# A nanobody against a phage gp6-like head-tail connector protein

Target sequence: MADTITAIVNADEVAVRAGLPLPLDATARAVIEEAIEDAYAEAAAHLRRPPLPETFTQKGVRADGRGGWLLNYDPVVEVLKVEPETIASDPAWEYSPPRYTITYRAGLDPATDPRYGRVLARYLKWAAANSPLVRRLAQTVPGSRLIASVNIEGQGVSYENAATGQDAAGAPPTLASLDEWVRPIVYQAPDLGPHPIETGMAWQF

Starting nanobody (VHH): EVQLVESGGGLVQAGGSLRLSCVASGITLSRHVLAWYRQPPGNERDWVATITRRGAVYADSVKGRFTVSRDNAKNTLYLQMNSLEPEDTATYYCWDFNGNIWGQGTLVTVSS

In silico complex, binder last:
């Protein structure tokens, strides 16, 4: 889980959304932080890519033939390190294309897409506030109220659930709010044969 | 039936150690938020420690002396209490936050 989750949403923000009093005691903070990580994991599963940039190290990487690399995670933010791998002592490997260990950052990046960052932060805040853990917390904290419905200037507000009710600004966020950034399904081309620099010795006829 | 049963309490001299156990039946505690509370004689129930999947948090009065842990295979929550002081005298309760279930408590008495 990326350490940068707290840069876009923290426990106090979720507590306010959930109608919990501040300051949070240590138990309440721990419960809410777990709920935020659960929401982040749900977003990651939905997007099929890291919701925030993370650092990965990938071994056995081959060039893609277009000046880039065949990496497991996208979108690639930057390549940090490229290390040629040690050639195995197997004589057939002398004719194989080189392999690399690559350290890189990948994931959706609010710094380059601030609209994504706002949508993600809004989703995480609402999902955590509506989570079973936070709902249970609100039931156990004296004086807490879930702000699901509050009558403001002629609009109805209930104490039912703030994250499932409409806010004054628009529709509640869901996983579908992230659909624009879901990883496209990419057909993987088949391996079309022996490596280009191989000569007669290793070919299967 | 669903229940939590604490054990391991007793009389101990100041500076001593005890380990409390809380065994669950009828429910599985893995991945649950669990806590220890204590009620000193004639006083309100005070929070001691909470354990989540991320780790444990402690009241300032017990930090460094008490350790909470769980054994999911035994469906048991533990409280290791070291360097006990007379102020630690209380009935200790375990609590399953997820199910809102309390144990019946185990008495710990710390003598001077």
């Amino acid at each position: 889980m990326a350490d940068t989750i707290t840069a876009i949403v923290n426990a106090d923000e979720v507590a306010v959304r959930a109608g919990l009093p501040l300051p949070l005691d240590a138990t309440a903070r721990a419960v809410i932080e777990e709920a935020i990580e659960d929401a982040y994991a749900e977003a990651a599963a939905h997007l099929r890519r890291p919701p925030l940039p993370e650092t990965f190290t990938q071994k056995g990487v081959r060039a893609d033939g277009r000046g880039g690399w065949l990496l497991n995670y996208d979108p690639v933010v930057e390549v940090l390190k490229v290390e040629p791998e040690t050639i195995a002592s197997d004589p057939a490997w002398e004719y194989s294309p080189p392999r690399y260990t690559i350290t890189y950052r990948a994931g959706l990046d609010p710094a380059t897409d601030p609209r994504y960052g706002r949508v993600l932060a809004r989703y995480l805040k609402w999902a955590a506030a509506n989570s079973p853990l936070v709902r249970r917390l609100a039931q156990t904290v004296p004086g807490s109220r879930l702000i699901a419905s509050v009558n403001i200037e002629g609009q109805g507000v209930s104490y039912e659930n703030a994250a499932t009710g409409q806010d004054a600004a628009g529709a509640p966020p869901t996983l579908a709010s992230l659909d624009e950034w879901v990883r496209p399904i990419v057909y993987q081309a088949p391996d079309l044969g022996p490596h280009p620099i191989e000569t007669g010795m290793a070919w299967q006829f | 039936e669903v229940q939590l049963v604490e054990s391991g309490g007793g009389l101990v001299q100041a500076g001593g150690s005890l380990r409390l156990s809380c065994v669950a039946s009828g429910i599985t505690l893995s991945r649950h938020v669990l806590a220890w509370y204590r009620q000193p004689p004639g006083n309100e129930r005070d929070w001691v420690a909470t354990i989540t999947r991320r780790g444990a948090v402690y009241a300032d009065s017990v930090k460094g002396r008490f350790t909470v842990s769980r054994d999911n295979a035994k469906n048991t929550l533990y409280l290791q209490m070291n360097s006990l002081e007379p102020e630690d005298t209380a009935t200790y309760y375990c609590w399953d936050f997820n199910g809102n279930i309390w144990g019946q408590g185990t008495l710990v008495t710390v003598s001077s």

The site was a helical surface of the phage gp6-like head-tail connector protein. At one end, the target's Ala26 and Thr27 met the nanobody's Trp47, Thr50 and Val57. An acidic stretch of the target, Glu33, Glu34, Glu37 and Asp38, faced Thr52, Arg53 and Arg54 of CDR2. Alongside, the target's Val31, Leu133 and Leu137 formed a hydrophobic patch, bordered by Arg136, where CDR3 rested. Both chains are numbered sequentially, without an antibody numbering scheme.

All structures and binding outcomes here were computed, and none was measured experimentally. Each variant carried one nanobody edit and was compared with the template, the best design up to that point.

## The hydrophobic patch and the acidic stretch

Changing phenylalanine 97 to serine, in CDR3, was predicted to destabilize the complex severely. The ring had lain against the target's Val31, Leu133, Arg136 and Leu137, and without it no reliable binding arrangement emerged. A small polar side chain probably left too much of this greasy surface uncovered.

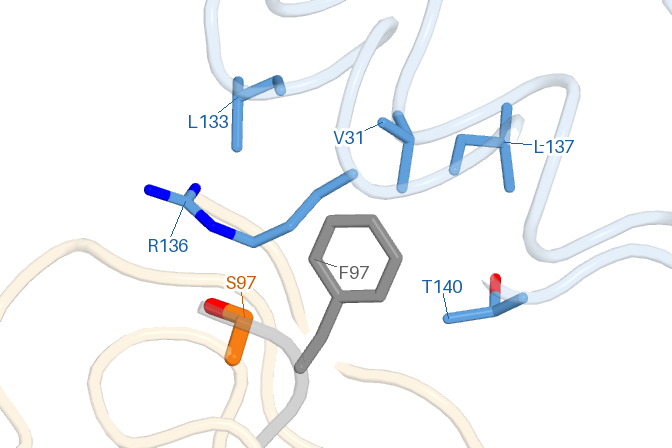
Phenylalanine 97 to serine, overlaid on the template's pose near Val31, Leu133, Arg136 and Leu137, with the old side chain gray, the new one orange and target residues blue. Here and below, any dashes link polar atoms that lie close in one sampled model; some don't hold up in repeat predictions, and the text doesn't count them.

With phenylalanine 97 to lysine, predicted affinity was also far lower, and the nanobody could not be placed with confidence. Lysine had the length that serine lacked, but it would have brought a positive charge among nonpolar residues and close to the target's Arg136. Size alone did not seem to be enough.

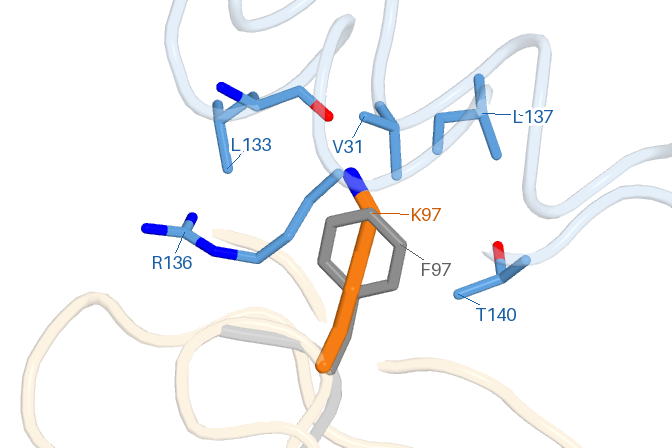
Phenylalanine 97 to lysine, overlaid on the template's pose near the target's Val31, Leu133, Arg136 and Leu137.

In CDR2, arginine 53 to tyrosine left predicted affinity about the same. Arginine had leaned on the target's Glu34 and formed salt bridges with Glu34 and Asp38, whereas tyrosine kept only the backbone hydrogen bond to Glu34. Those salt bridges apparently added little, as often happens when charged groups are nearly as well satisfied by water. The template kept Arg53.

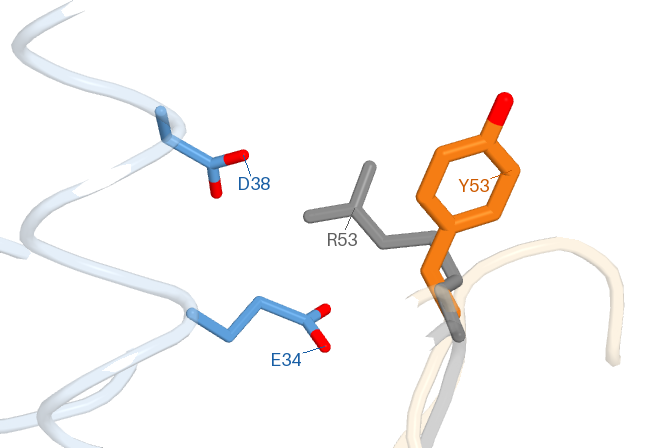
Arginine 53 to tyrosine, with the target's Glu34 and Asp38.

Phenylalanine 97 to leucine was predicted to stabilize the complex. Leucine kept the ring's contacts with the target's Arg136 and Leu137 and reached Thr140, while giving up Val31 and Leu133. The nanobody's Val33, in CDR1, now touched Leu133. A smaller aliphatic group may have let the surfaces settle together while keeping the patch covered. This variant became the template.

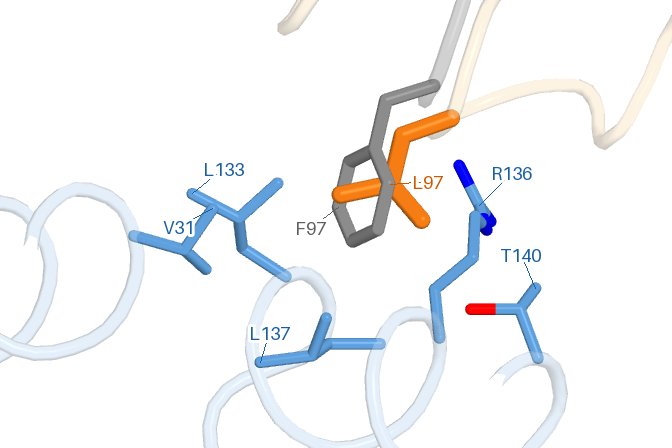
Phenylalanine 97 to leucine, among the target's Val31, Leu133, Arg136, Leu137 and Thr140.

Next door, asparagine 98 to aspartate was strongly disfavored by the calculation. Asparagine had made a backbone hydrogen bond to the target's Arg136, and the variant yielded no trustworthy pose. The contacts did not explain this, since an acid might have seemed a natural partner for arginine. One possibility was the cost of holding a charge beside the hydrophobic patch.

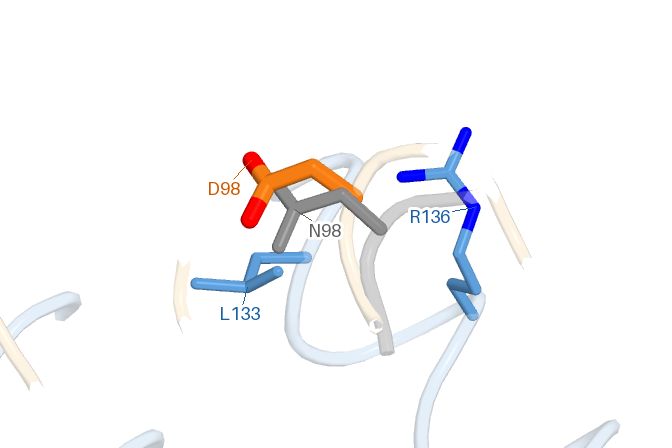
Asparagine 98 to aspartate, near the target's Leu133 and Arg136.

Asparagine 98 to glutamine was predicted to boost binding. The backbone hydrogen bond to the target's Arg136 survived, and the nanobody's Leu97 gained one to the same residue. Glutamine retained the neutral amide and added a methylene, so the benefit may have come from a small adjustment of the loop. Gln98 joined Leu97 in the template.

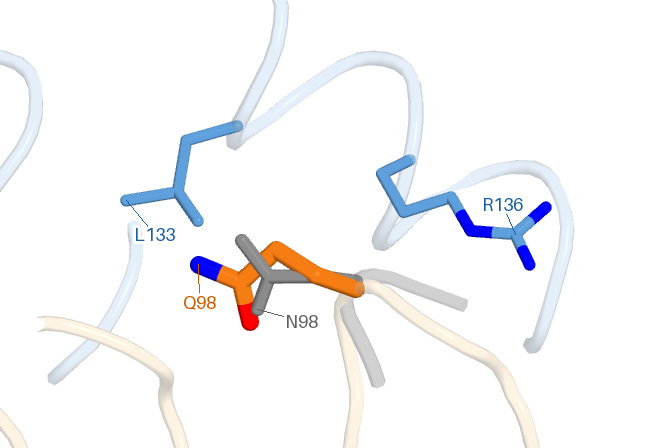
Asparagine 98 to glutamine, near the target's Leu133 and Arg136.

## The surfaces around Ala26, Thr27 and Arg136

The calculation was indifferent to valine 57 to arginine, in CDR2. Valine had rested on the target's Ala26, while arginine lay against Ala30 and formed a salt bridge with Glu33. Elsewhere, the nanobody's Tyr37 and Trp95 picked up the target's Thr27, and Leu97 reached Leu133. However, the nanobody's Thr52 left Ala30, and Leu97 lost its backbone bond to Arg136. Gains and losses seemed to cancel, and Val57 stayed.

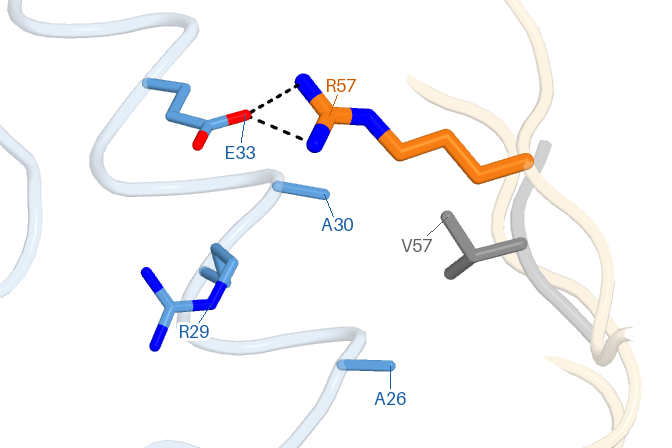
Valine 57 to arginine, with the target's Ala26, Arg29, Ala30 and Glu33.

Threonine 50 to glutamine, also in CDR2, was predicted to diminish binding sharply. Threonine had both nestled against the target's Thr27 and hydrogen bonded to it, and the variant had no dependable docking position. Glutamine can form hydrogen bonds too, but it was probably too long for such a close fit.

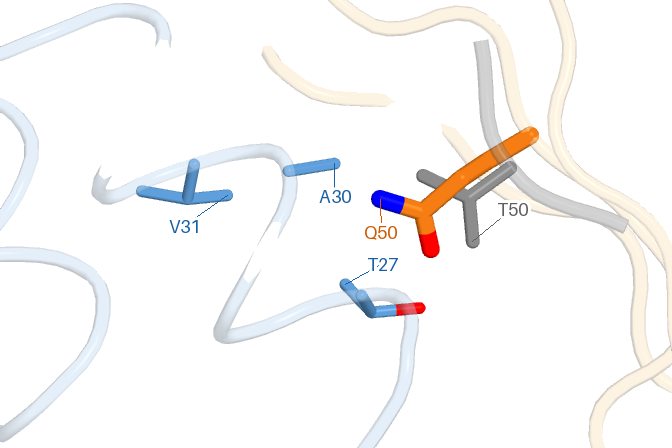
Threonine 50 to glutamine, overlaid on the template's pose near the target's Thr27, Ala30 and Val31.

Back in CDR3, leucine 97 to methionine made no appreciable difference to predicted affinity. In this template leucine touched the target's Val31, Arg136, Leu137 and Thr140. Methionine traded Thr140 for Leu133 and lost the backbone bond to Arg136. Either flexible, nonpolar side chain appeared able to cover the patch, and leucine was retained.

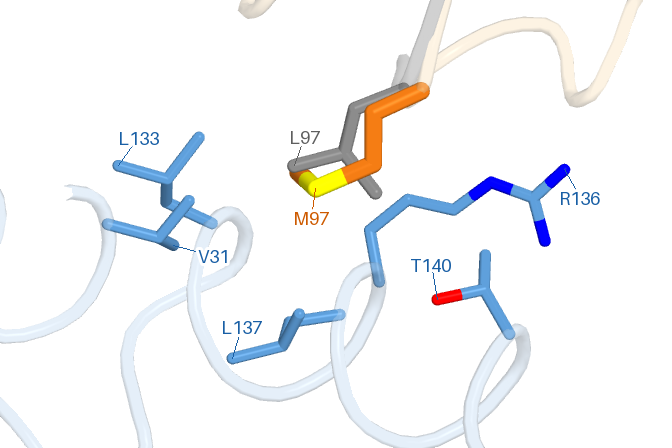
Leucine 97 to methionine, among the target's Val31, Leu133, Arg136, Leu137 and Thr140.

Glycine 99 to histidine was neither favored nor disfavored by the calculation. Both residues hydrogen bonded to the target's Arg136 through the backbone, and the imidazole found no partner of its own. There seemed to be room for a side chain at this CDR3 position but little for it to do, so the template kept glycine.

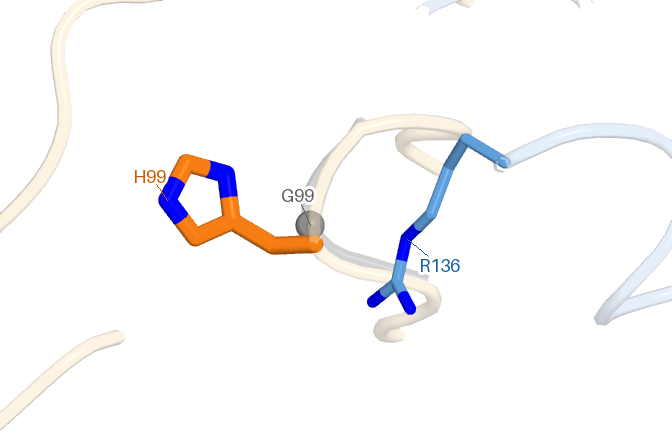
Glycine 99 to histidine, beside the target's Arg136.

For valine 57 to alanine, predicted affinity was lower. Alanine lost valine's contact with the target's Ala26 and made no lasting replacement, and the nanobody's Thr52 came away from Ala30. Since arginine had been tolerated here, the position probably needed enough reach to touch the helix, more than any particular shape.

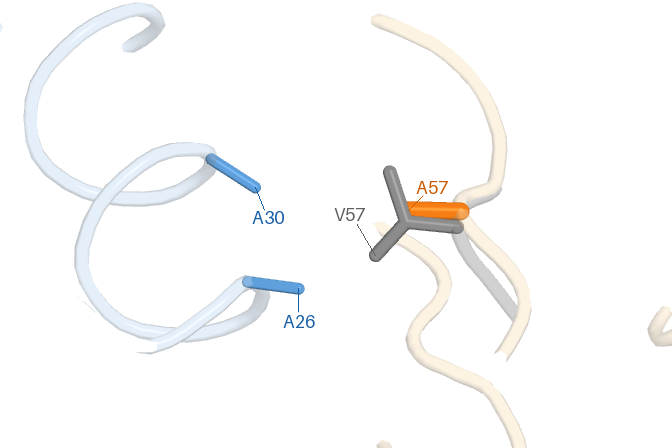
Valine 57 to alanine, with the target's Ala26 and Ala30.

Reverting leucine 97 to phenylalanine, now beside Gln98, was predicted to destabilize the complex. The ring exchanged the target's Thr140 for Leu133 and lost the backbone bond to Arg136, while the nanobody's Gln98 also came against Leu133. Methionine had made the same contacts at position 97 without penalty, so the rigidity or bulk of the ring was the likelier cause. Leu97 remained.

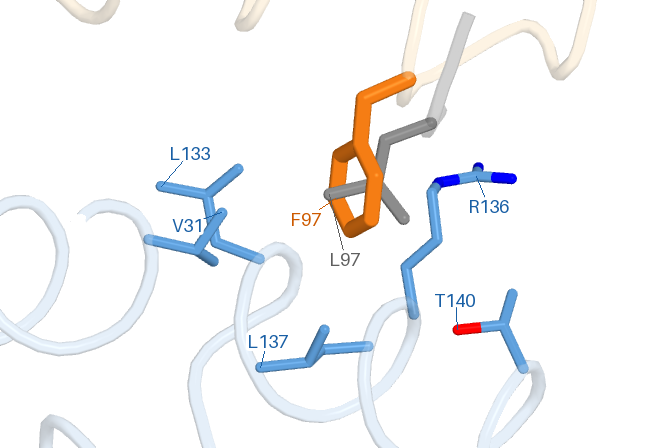
Leucine 97 to phenylalanine, among the target's Val31, Leu133, Arg136, Leu137 and Thr140.

## The CDR2 turn and the CDR3 rim

Glycine 55 to arginine, in CDR2, was favored by the calculation. Glycine had made no persistent contact, whereas arginine lay along the target's Ala30 and Glu33 and formed salt bridges with Glu33 and Glu37. The nanobody's Arg54 stopped leaning on Glu37 but gained backbone-mediated hydrogen bonds with Glu34. In CDR3, Gln98 came against the target's Leu133, and Leu97 lost its packing and backbone bond with Arg136. The gain plausibly came from placing a complementary charge at a previously unused position. Arg55 was carried into the template.

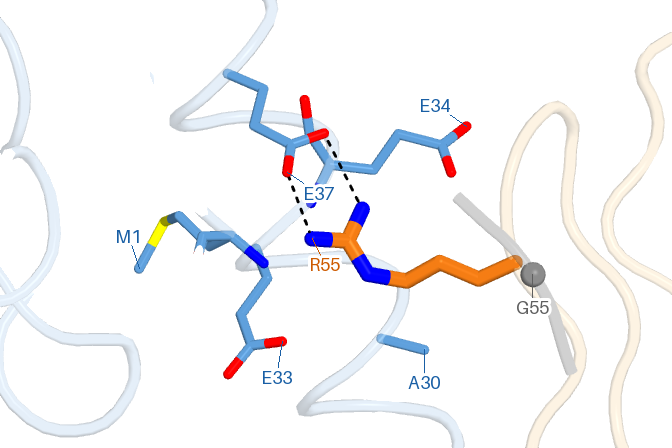
Glycine 55 to arginine, with the target's Ala30, Glu33, Glu34 and Glu37.

Predicted affinity held steady with threonine 52 to leucine. Threonine's hydrogen bond to the target's Glu34 gave way to nonpolar contact with Ala30, Val31 and Glu34, while the nanobody's Arg55 no longer lay against Ala30 and Glu33. This looked like an even trade, in which leucine gained surface at its neighbor's expense. Thr52 was kept.

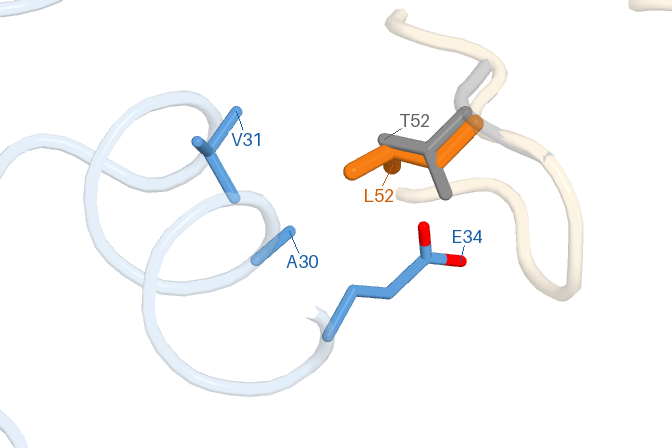
Threonine 52 to leucine, with the target's Ala30, Val31 and Glu34.

Returning glutamine 98 to asparagine was predicted to leave binding essentially unchanged. The shorter amide lost touch with the target's Leu133 but preserved the backbone bond to Arg136. Glutamine's earlier advantage therefore seemed to depend on context, perhaps because the Leu97 backbone bond that accompanied it had already gone from this template. Gln98 stayed in place.

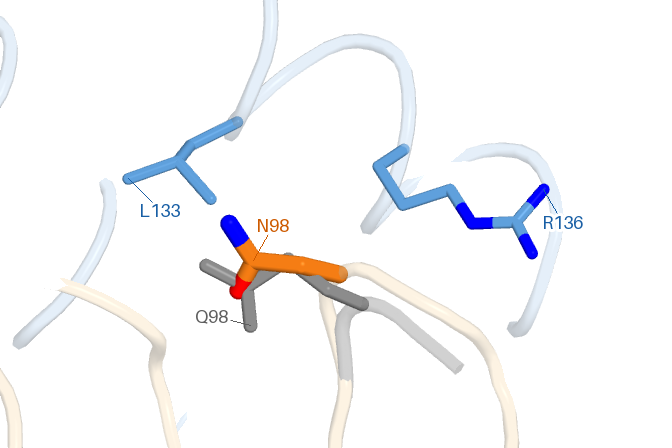
Glutamine 98 to asparagine, near the target's Leu133 and Arg136.

With glycine 99 to asparagine, the computed stability of the complex hardly moved. Glycine now only grazed the target's Arg136, and asparagine did the same. Its amide presumably remained exposed to solvent, and the edit was not adopted.

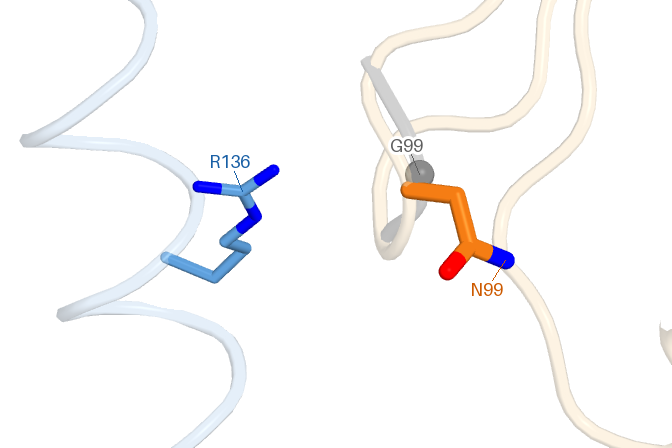
Glycine 99 to asparagine, beside the target's Arg136.

Glycine 99 to alanine was likewise neutral in the calculation. Alanine made the same glancing contact with the target's Arg136. Together with histidine and asparagine, it suggested that the loop neither needed glycine's flexibility here nor profited from these side chains. The template was left as it stood.

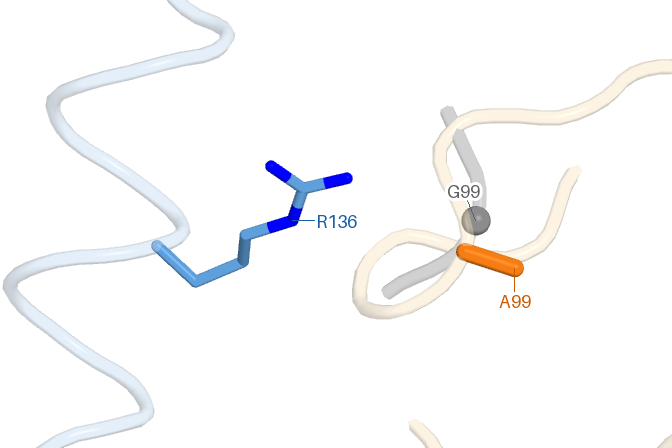
Glycine 99 to alanine, beside the target's Arg136.

Threonine 50 to glutamine, made this time with Arg55 present, was predicted to diminish binding. The hydrogen bond and close fit with the target's Thr27 disappeared, glutamine found no stable partner, and the nanobody adopted a different pose. The added salt bridges in CDR2 apparently could not hold the original arrangement once this short side chain was replaced.

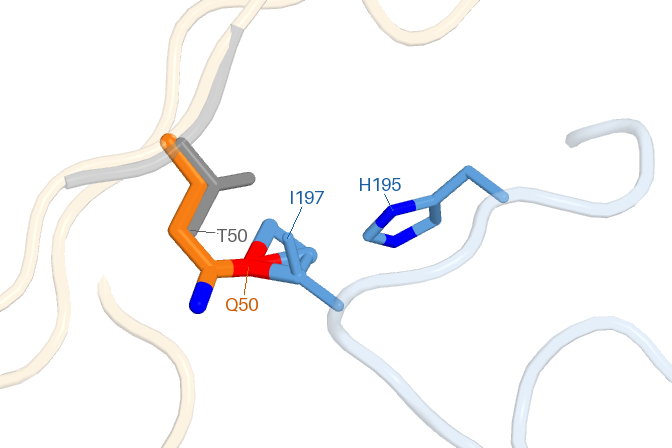
Threonine 50 to glutamine, with the template overlaid on the variant's pose near the target's His195 and Ile197.

## The assembled interface

The best design combined phenylalanine 97 to leucine, asparagine 98 to glutamine and glycine 55 to arginine. Its predicted affinity was far higher than that of the starting nanobody, and its interface was modelled with confidence.

Final nanobody: EVQLVESGGGLVQAGGSLRLSCVASGITLSRHVLAWYRQPPGNERDWVATITRRRAVYADSVKGRFTVSRDNAKNTLYLQMNSLEPEDTATYYCWDLQGNIWGQGTLVTVSS

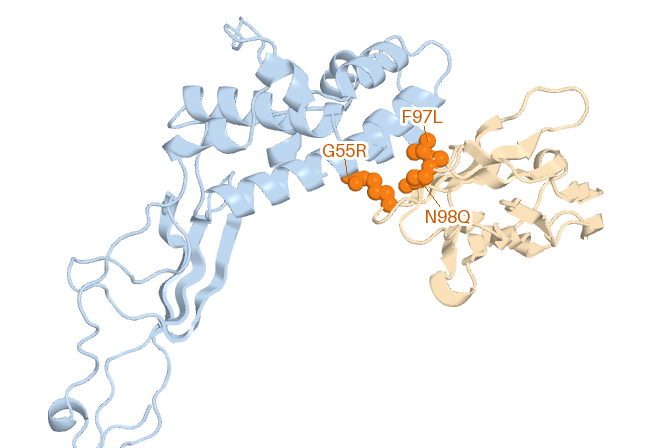
The whole final complex, with the target pale blue, the nanobody pale orange and the side chains that differ from the start shown as orange spheres.

On the target's hydrophobic patch, the predictions favored a nonaromatic, nonpolar side chain at nanobody position 97, either leucine or methionine. Phenylalanine did less well, and serine and lysine far worse. At position 98, whose backbone bonded to the target's Arg136, they favored a neutral amide and strongly disfavored aspartate. Position 99 accepted every replacement tried.

Against the target's Thr27, the predictions favored keeping the short, hydroxyl-bearing Thr50 and avoiding glutamine. The nanobody's Trp47 also bonded to Thr27, and its Val33 covered the target's Val31 and Leu133, though neither position was varied. Position 57 did best with a side chain that reached the target's Ala26 or Ala30, as valine and arginine did and alanine did not.

Along the acidic stretch, the predictions favored arginine at nanobody position 55, facing the target's Glu33 and Glu37, next to the untested salt bridges of Arg54. Position 52 accepted threonine or leucine. Placement appeared to matter more than total positive charge, since neither removing arginine at position 53 nor adding it at position 57 shifted predicted affinity appreciably.